# Editing a minibinder against a cyanobacterial DUF3136 protein

The starting binder covered a mostly helical surface of a DUF3136 domain-containing protein from Cyanobacteriota, where lysines and arginines border a hydrophobic patch. All structures and binding effects described here are computed predictions; no binder was made or tested.

Target sequence: MQASATVLLERQPPKTSKRATLKRLGARYWHRLMRVGVPQQDAKELAIAVLRYSHLDCRPSSEEKRLIGRYCRHLGAVGLWHLELLLGS

Starting binder, 94 residues: SEERRARIAAIAYRILKRNPDDPEAIEFARRLLEENPSTPEEVEAMEDLGILLTPEGRKQFRDFMRSINKELGGSPEEDEADLERLIRRVRRRQ

Predicted starting complex, target first:
Amino acid sequence: MQASATVLLERQPPKTSKRATLKRLGARYWHRLMRVGVPQQDAKELAIAVLRYSHLDCRPSSEEKRLIGRYCRHLGAVGLWHLELLLGS
Amino acid sequence: SEERRARIAAIAYRILKRNPDDPEAIEFARRLLEENPSTPEEVEAMEDLGILLTPEGRKQFRDFMRSINKELGGSPEEDEADLERLIRRVRRRQ
Repeated sequence: MQASATVLLERQPPKTSKRATLKRLGARYWHRLMRVGVPQQDAKELAIAVLRYSHLDCRPSSEEKRLIGRYCRHLGAVGLWHLELLLGS
Repeated sequence: SEERRARIAAIAYRILKRNPDDPEAIEFARRLLEENPSTPEEVEAMEDLGILLTPEGRKQFRDFMRSINKELGGSPEEDEADLERLIRRVRRRQ
């Protein structure tokens, strides 16, 4: 079964490898958001919120929703407009 | 699509396993794992990482990693190894 997915599980628990990938993905969102003008602290919180929603199946908190709404144009500019729809803003 | 993502991930892990210090292979594997594959985003990702060439950018990255570790786990030692690898990649592309 896992010629593909066995390589996925070949040496390490999937959680460890998935964690490293998600951290890099979050760092990518964070960098891109800052590049389009989101202040560093807000970009950090946004990137984490997007990761939690999209990859950890966590609904955004009220504070996270407010932040997403505030920066929705910036999120669109970095290619996250699909996630915006999924976040239900 | 879960099947496709699993297949893509398996390929990415094989690439990483066989080329642990090859920055091009690592970047290719990351692209596969992010489900995006498209080239323009890969180019932009490399430009975004240029911030890591400054001490301030590295400090910001470490602060971000401390925050995300609260959600995902991990350790500062893993993050420093990853940061060093990313800096090497950015420098080779410059």

Binder helix 5 laid Phe61, Phe64, Ile68 and Leu72 along a patch that included target Ala27, Trp30, Ile48 and Leu51. Acidic binder side chains paired with target Arg19, Lys23, Arg24, Lys44 and Arg52. Each design was made by editing the reference, meaning the best binder up to that point, and was compared with it.

## Glu77 to Asp

Changing Glu77 to Asp left predicted affinity about the same, and the edit was not kept. Neither acid made steady contact with the target from this helix 6 position, which may explain why length mattered little.

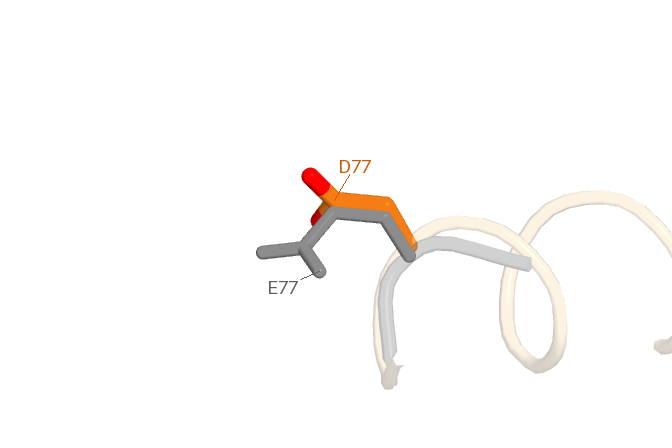
Glu77 to Asp, with the old side chain gray and the new one orange; target residues, blue in other close-ups, are too distant to draw. The close-ups each come from a single predicted structure, whose polar contacts are dashed; the description keeps to bonds found in a majority of the models.

## Ala9 to Thr and Leu86 to Pro

Ala9 to Thr with Leu86 to Pro was predicted to destabilize the complex. Binder Ala9 had no steady contact, whereas Leu86 had rested against target Arg24. The variant could not be placed reliably, so distortion of helix 6 by proline, which lacks a backbone hydrogen-bond donor, was only a plausible cause.

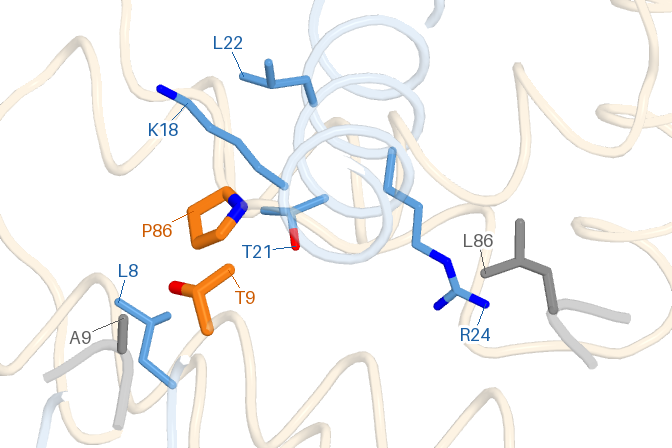
Leu86 to Pro and Ala9 to Thr, overlaid on the earlier pose, with target Leu8, Thr21, Leu22 and Arg24.

## Ile68 to Val and Gly74 to Ala

The design combining Ile68 to Val and Gly74 to Ala scored below the reference, and its binding mode was uncertain. Valine may have reached less well toward target Lys23 and Leu51, which Ile68 had contacted. Alternatively, alanine may have strained the binder loop where Gly74 had grazed target Arg19 and Lys23.

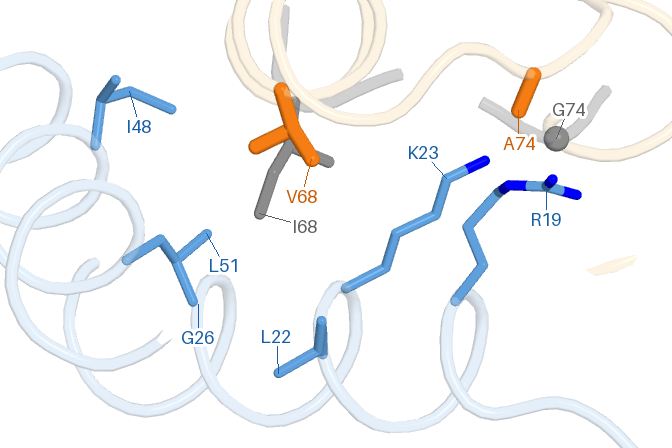
Ile68 to Val and Gly74 to Ala, with target Arg19, Lys23, Ile48 and Leu51.

## Tyr13 to Pro and Ser67 to Trp

Together, Tyr13 to Pro and Ser67 to Trp were computed to be unfavorable. Binder Ser67 had hydrogen-bonded to target Lys44, and Tyr13 had no steady partner. No dependable pose emerged; either replacing a small hydroxyl group with a bulky ring or putting proline into helix 1 could have been responsible.

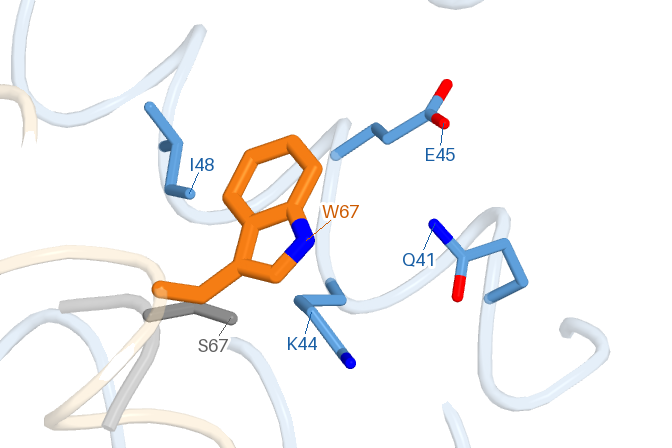
Ser67 to Trp, with target Gln41, Lys44, Glu45 and Ile48.

## Ala6 to Arg

Ala6 to Arg scored about level with the reference and was not retained. Neither side chain engaged the target steadily from helix 1. The binder shifted, bringing its Ala9 against target Trp81 while losing contacts with target Lys23 and Arg24, changes that may have offset each other.

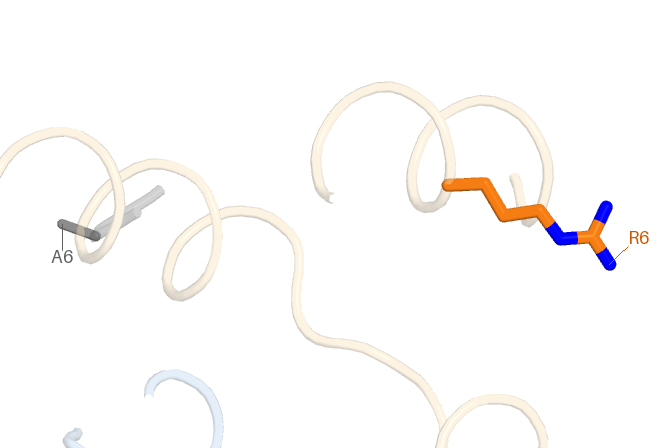
Ala6 to Arg, with the old binder overlaid on the new pose and no target residue close enough to draw.

## Ile26 to Gln and Asn69 to Trp

Ile26 to Gln paired with Asn69 to Trp was expected to reduce affinity. Binder Asn69 had hydrogen-bonded to target Lys23 through an acceptor that tryptophan lacks. Ile26, in helix 2, had no steady target contact but may have supported the binder's fold. An uncertain pose left both explanations open.

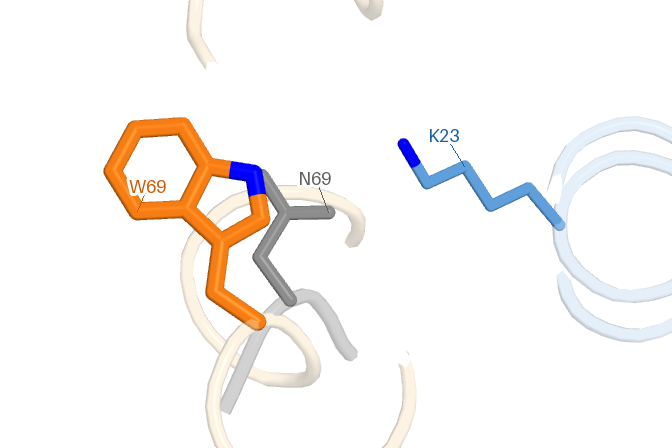
Asn69 to Trp, with target Lys23.

## Ala10 to Leu and Phe64 to Val

Ala10 to Leu with Phe64 to Val was computed to be roughly neutral, so the starting binder remained the reference. Phe64 had spanned target Gly26, Ala27, Trp30, Lys44, Ala47 and Ile48; valine reached only Trp30 and Lys44. Binder position 10 stayed unengaged. A shifted pose may have compensated, as binder Ile68 met target Gly26 and binder Glu78 paired with target Lys23.

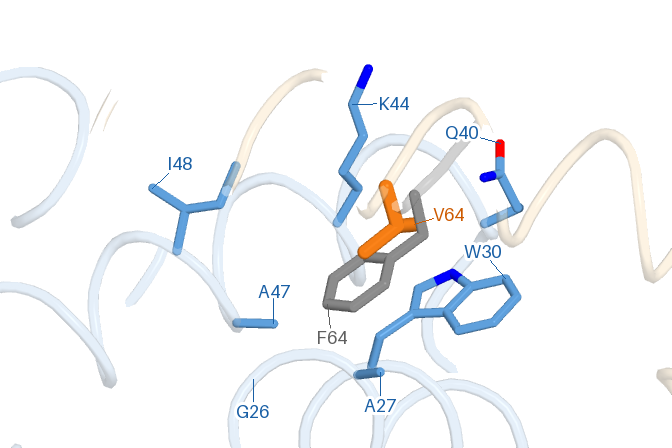
Phe64 to Val, with target Gly26, Ala27, Trp30, Lys44 and Ile48.

## Leu49 to Asp and Gly50 to Asp

Leu49 to Asp with Gly50 to Asp was predicted to stabilize the complex, and this design became the reference. Local contacts did not explain it: in helix 4, position 49 still only brushed target His31, and position 50 had no steady partner. Added negative charge may have suited the basic target. The pose also shifted, bringing binder Glu2, Arg5 and Ala6 of helix 1 onto target Ala77.

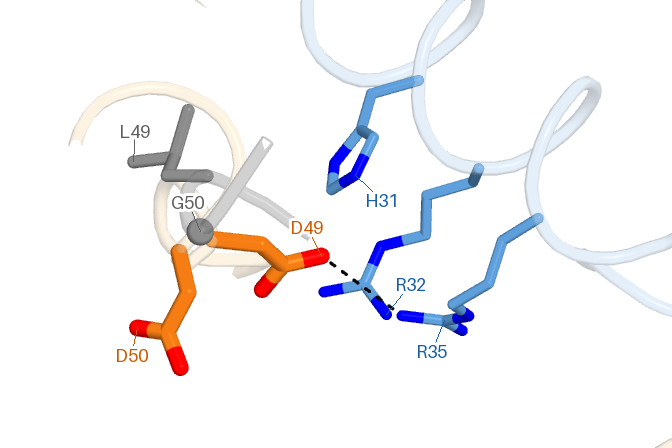
Leu49 to Asp and Gly50 to Asp, with target His31, Arg32 and Arg35.

## Ala9 to Leu and Ser38 to Ala

With Ala9 to Leu and Ser38 to Ala, the modelled interface deteriorated. In the reference, Ala9 lay against target Trp81 and Ser38 against target Gly79. Both contacts disappeared as the binder moved, as did that of binder Tyr13 with Trp81. Leucine may have been too bulky, although its effect was not isolated.

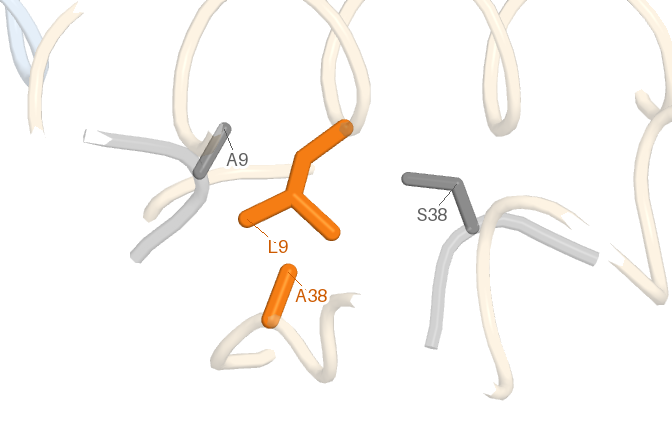
Ala9 to Leu and Ser38 to Ala, with the old binder overlaid on the new pose and no target residue within drawing range.

## Ser38 to Pro

Ser38 to Pro scored above the reference and was carried forward. Proline preserved this loop's contact with target Gly79, while binder Ala29 gained target Leu83 and binder Ala6 left target Ala77. Because proline restricts the backbone, it may have held the loop in a shape suited to binding.

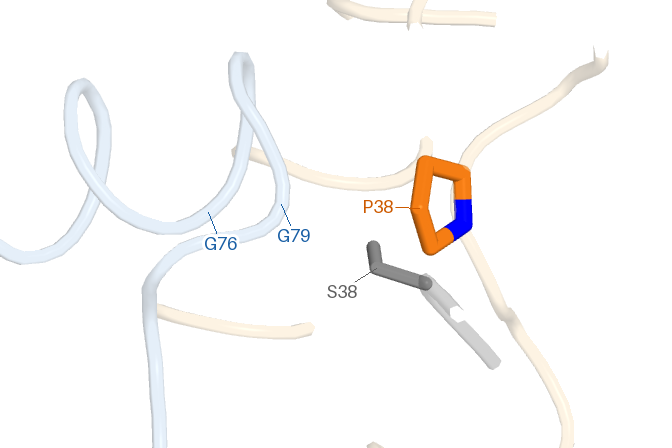
Ser38 to Pro, with target Gly76 and Gly79.

## Glu2 to Trp and Glu42 to Ile

Changing Glu2 to Trp and Glu42 to Ile was computed to be unfavorable. Glu2 had touched target Ala77, but tryptophan only skimmed target Leu8 and Arg11; position 42 had no steady contact either way. The binder moved and made new contacts, which apparently did not repay the loss of helix 1 packing against target Arg73 and Trp81.

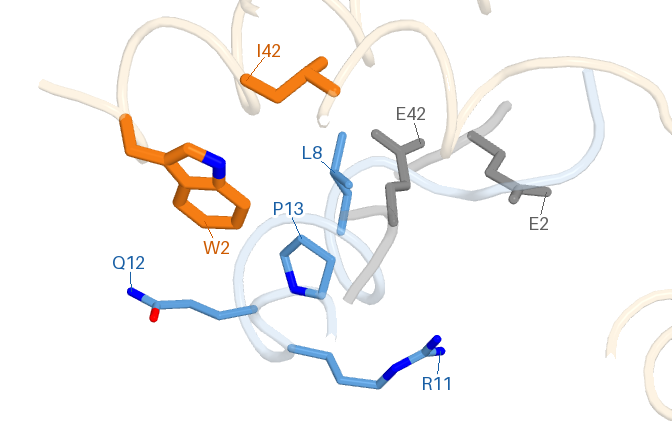
Glu2 to Trp and Glu42 to Ile, with the old binder overlaid on the new pose and target Leu8, Arg11, Gln12 and Pro13.

## Glu2 to Asp and Phe64 to Asn

Glu2 to Asp with Phe64 to Asn was expected to reduce affinity sharply. Binder Asp2 still touched target Ala77, but Asn64 retained only target Ala27 and Trp30, and binder Gln60 lost target Trp30 and Gln40. A polar amide in the hydrophobic patch seemed the likelier cause, though the edits were not separated.

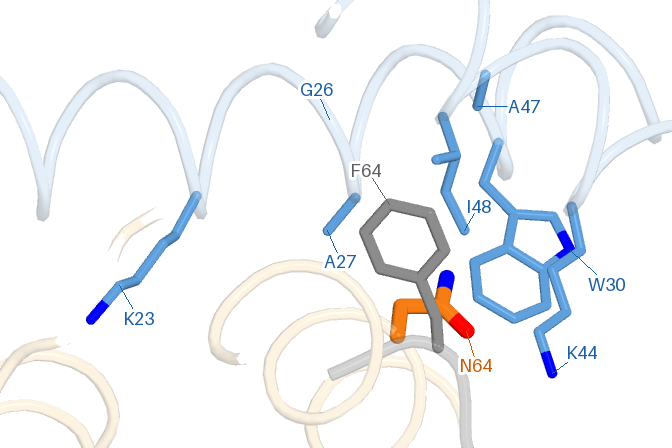
Phe64 to Asn, with target Ala27, Trp30, Lys44, Ala47 and Ile48.

## Phe61 to Leu and Glu78 to Leu

The design with Phe61 to Leu and Glu78 to Leu scored far below the reference. It removed both an aromatic ring that had lain against target Ala27 and Trp30 and an acid that had paired with target Arg19. Either loss could have mattered, and the variant's placement was too doubtful to interpret.

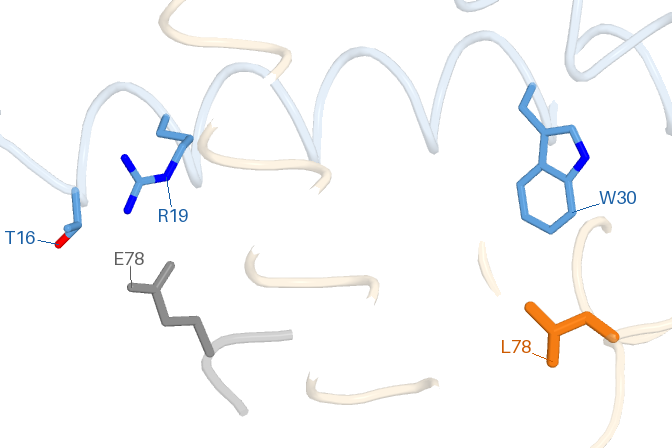
Glu78 to Leu, overlaid on the earlier pose, with target Thr16, Arg19 and Trp30.

## Arg5 to Asp

On its own, Arg5 to Asp was predicted to destabilize the complex greatly. Arginine had hydrogen-bonded to the backbone of target Gly76 and rested on Ala77. Aspartate, shorter and lacking the donor groups, made no steady contact. The pose shifted and binder Glu2, Ala6 and Ala9 also lost contacts, suggesting that Arg5 anchored helix 1.

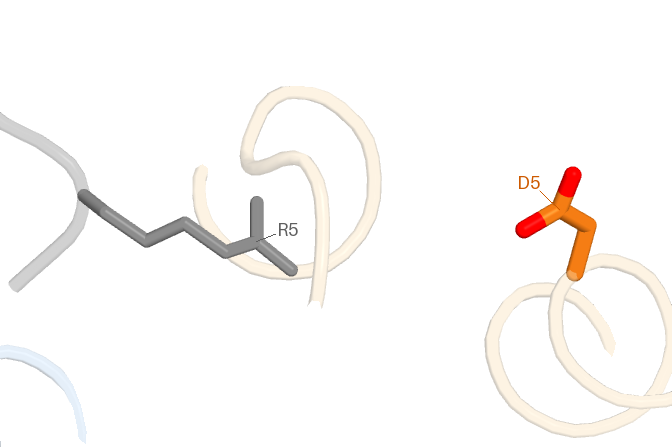
Arg5 to Asp, with the old binder overlaid on the new pose and no target residue near enough to show.

## Gln60 to Tyr and Met65 to Thr

Gln60 to Tyr and Met65 to Thr left expected affinity essentially unchanged and were not kept. Tyrosine stayed against target Trp30 and exchanged target Gln40 for Met34, while threonine preserved methionine's contact with target Lys23. These helix 5 positions appeared tolerant, at least in combination.

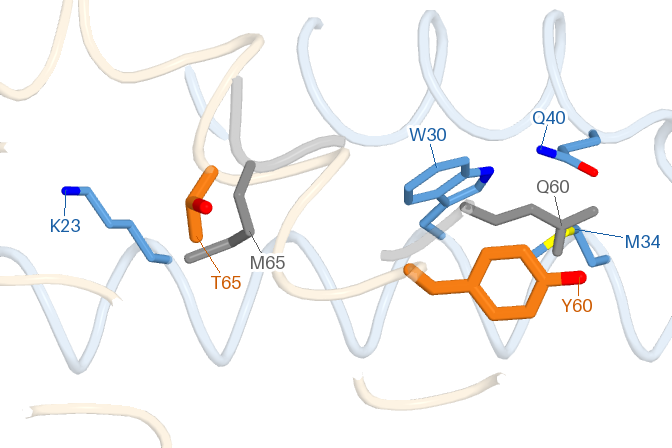
Gln60 to Tyr and Met65 to Thr, with target Lys23, Trp30, Met34 and Gln40.

## Ala45 to Gln and Ile51 to Trp

With Ala45 to Gln and Ile51 to Trp, the modelled interface improved, and both edits entered the reference. Ile51 had contacted target Trp30 and His31, whereas tryptophan covered Ala27 and His31. Position 45 lost its marginal contact with target Arg35, and the binder's Gly73 backbone regained a hydrogen bond to target Lys23. The broad indole may have fitted the surface better, but neither edit was examined alone.

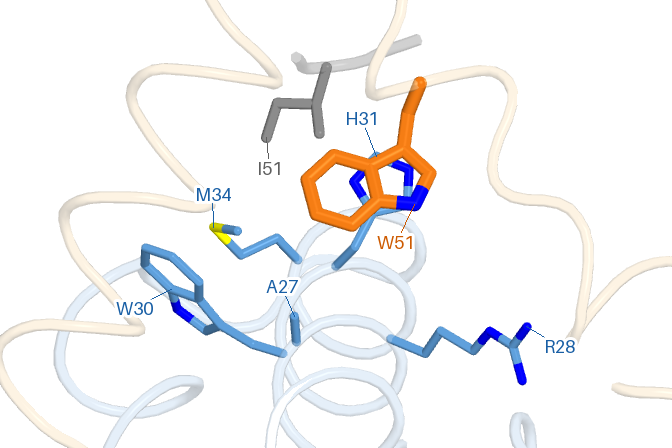
Ile51 to Trp, with target Ala27, Arg28, Trp30 and His31.

## Arg5 to Val

Arg5 to Val was computed to be unfavorable. Valine touched target Trp81 but could not reproduce arginine's hydrogen bonds to the backbone of target Gly76 and Ala77. Hydrophobic contact appeared to be a poor substitute for a long hydrogen-bond donor here.

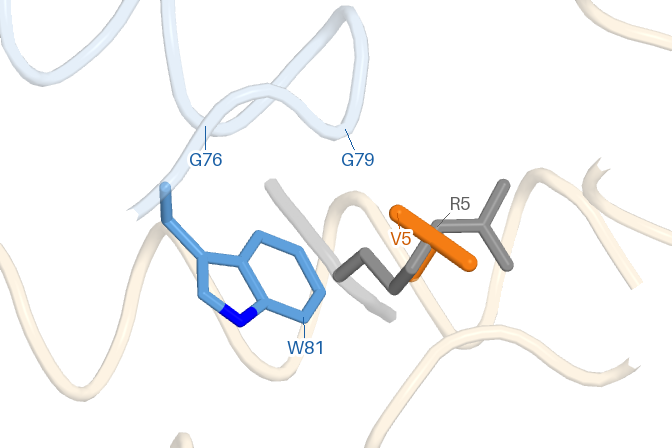
Arg5 to Val, with the old binder overlaid on the new pose and target Gly76, Gly79 and Trp81.

## Met65 to Gln and Leu72 to Tyr

Combining Met65 to Gln with Leu72 to Tyr was expected to reduce affinity. Position 65 still met target Lys23. Tyrosine kept leucine's contacts with target Pro14 and Leu56 but lost Arg19 and Lys23, and the shifted binder withdrew its Ile68 from target Ile48 and Leu51. The larger ring may have displaced helix 5, although glutamine could have contributed.

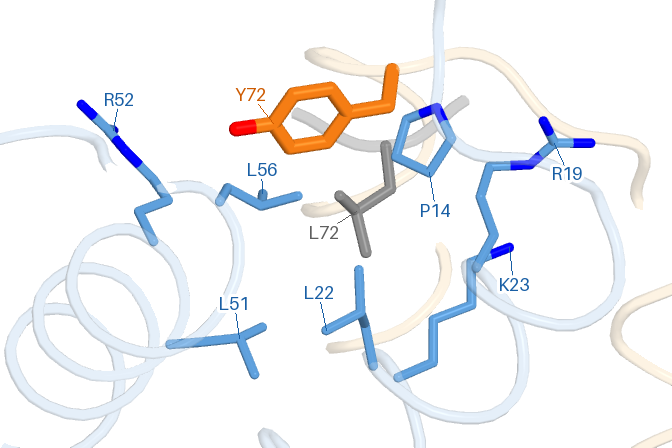
Leu72 to Tyr, with target Pro14, Arg19, Lys23, Leu51 and Leu56.

## Arg5 to Ser and Phe64 to Val

Arg5 to Ser with Phe64 to Val scored below the reference. Serine scarcely reached target Gly76 and Ala77, losing the hydrogen bonds, and valine kept only target Ala27 and Trp30 from phenylalanine's wide footprint. Earlier designs made the arginine loss a plausible cause, but a cost from valine could not be excluded.

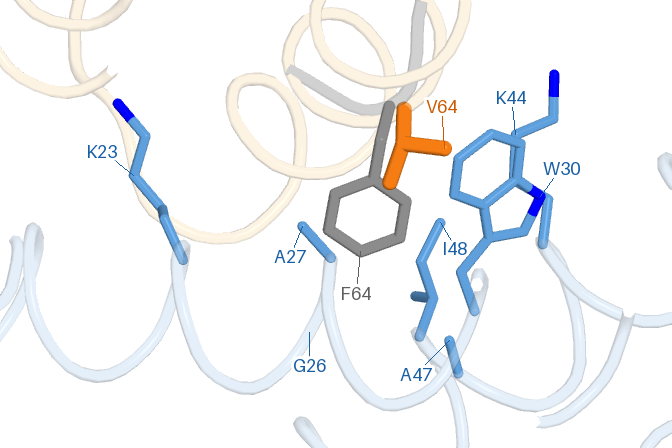
Phe64 to Val, with target Lys23, Ala27, Trp30, Lys44 and Ile48.

## The best design and what the predictions favored

The best design carried Ser38 to Pro, Ala45 to Gln, Leu49 to Asp, Gly50 to Asp and Ile51 to Trp. It scored far above the starting binder, and its interface was modelled with confidence.

Final sequence: SEERRARIAAIAYRILKRNPDDPEAIEFARRLLEENPPTPEEVEQMEDDDWLLTPEGRKQFRDFMRSINKELGGSPEEDEADLERLIRRVRRRQ

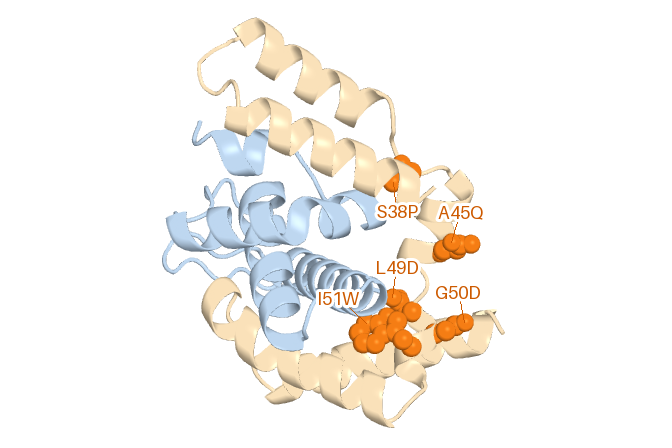
The final complex, with the target pale blue, the binder pale orange and side chains that differ from the start as orange spheres.

The predictions favored a binder that engaged two regions. At the first, binder Trp51, Phe61, Phe64, Ile68 and Leu72 supplied aromatic and aliphatic packing around target Ala27, Trp30, His31, Ile48 and Leu56. Acids lined the rim, with binder Asp49, Asp63, Glu71, Glu78 and Asp79 pairing with target Arg28, Lys44, Arg52, Arg19 and Lys23, respectively. Binder Ser67 and Asn69 added hydrogen bonds to those lysines.

At the second, binder Arg5 bonded to the backbone of target Gly76 and Ala77. Small alanines at binder positions 6, 9 and 10 sat against target Arg73 and Trp81, while binder Tyr13, Leu16 and Leu33 covered the area around target Trp81, Leu83 and Leu86.

Single edits most directly supported arginine at binder position 5 and proline in the loop at 38. Paired edits argued more tentatively for acids at 49 and 50 and for a hydrophobic residue at 64, where valine was once tolerated. With the same caution, the predictions favored avoiding proline within helices, extra bulk at 2, 9, 67, 69 or 72, and the removal of acids facing the target's basic rim.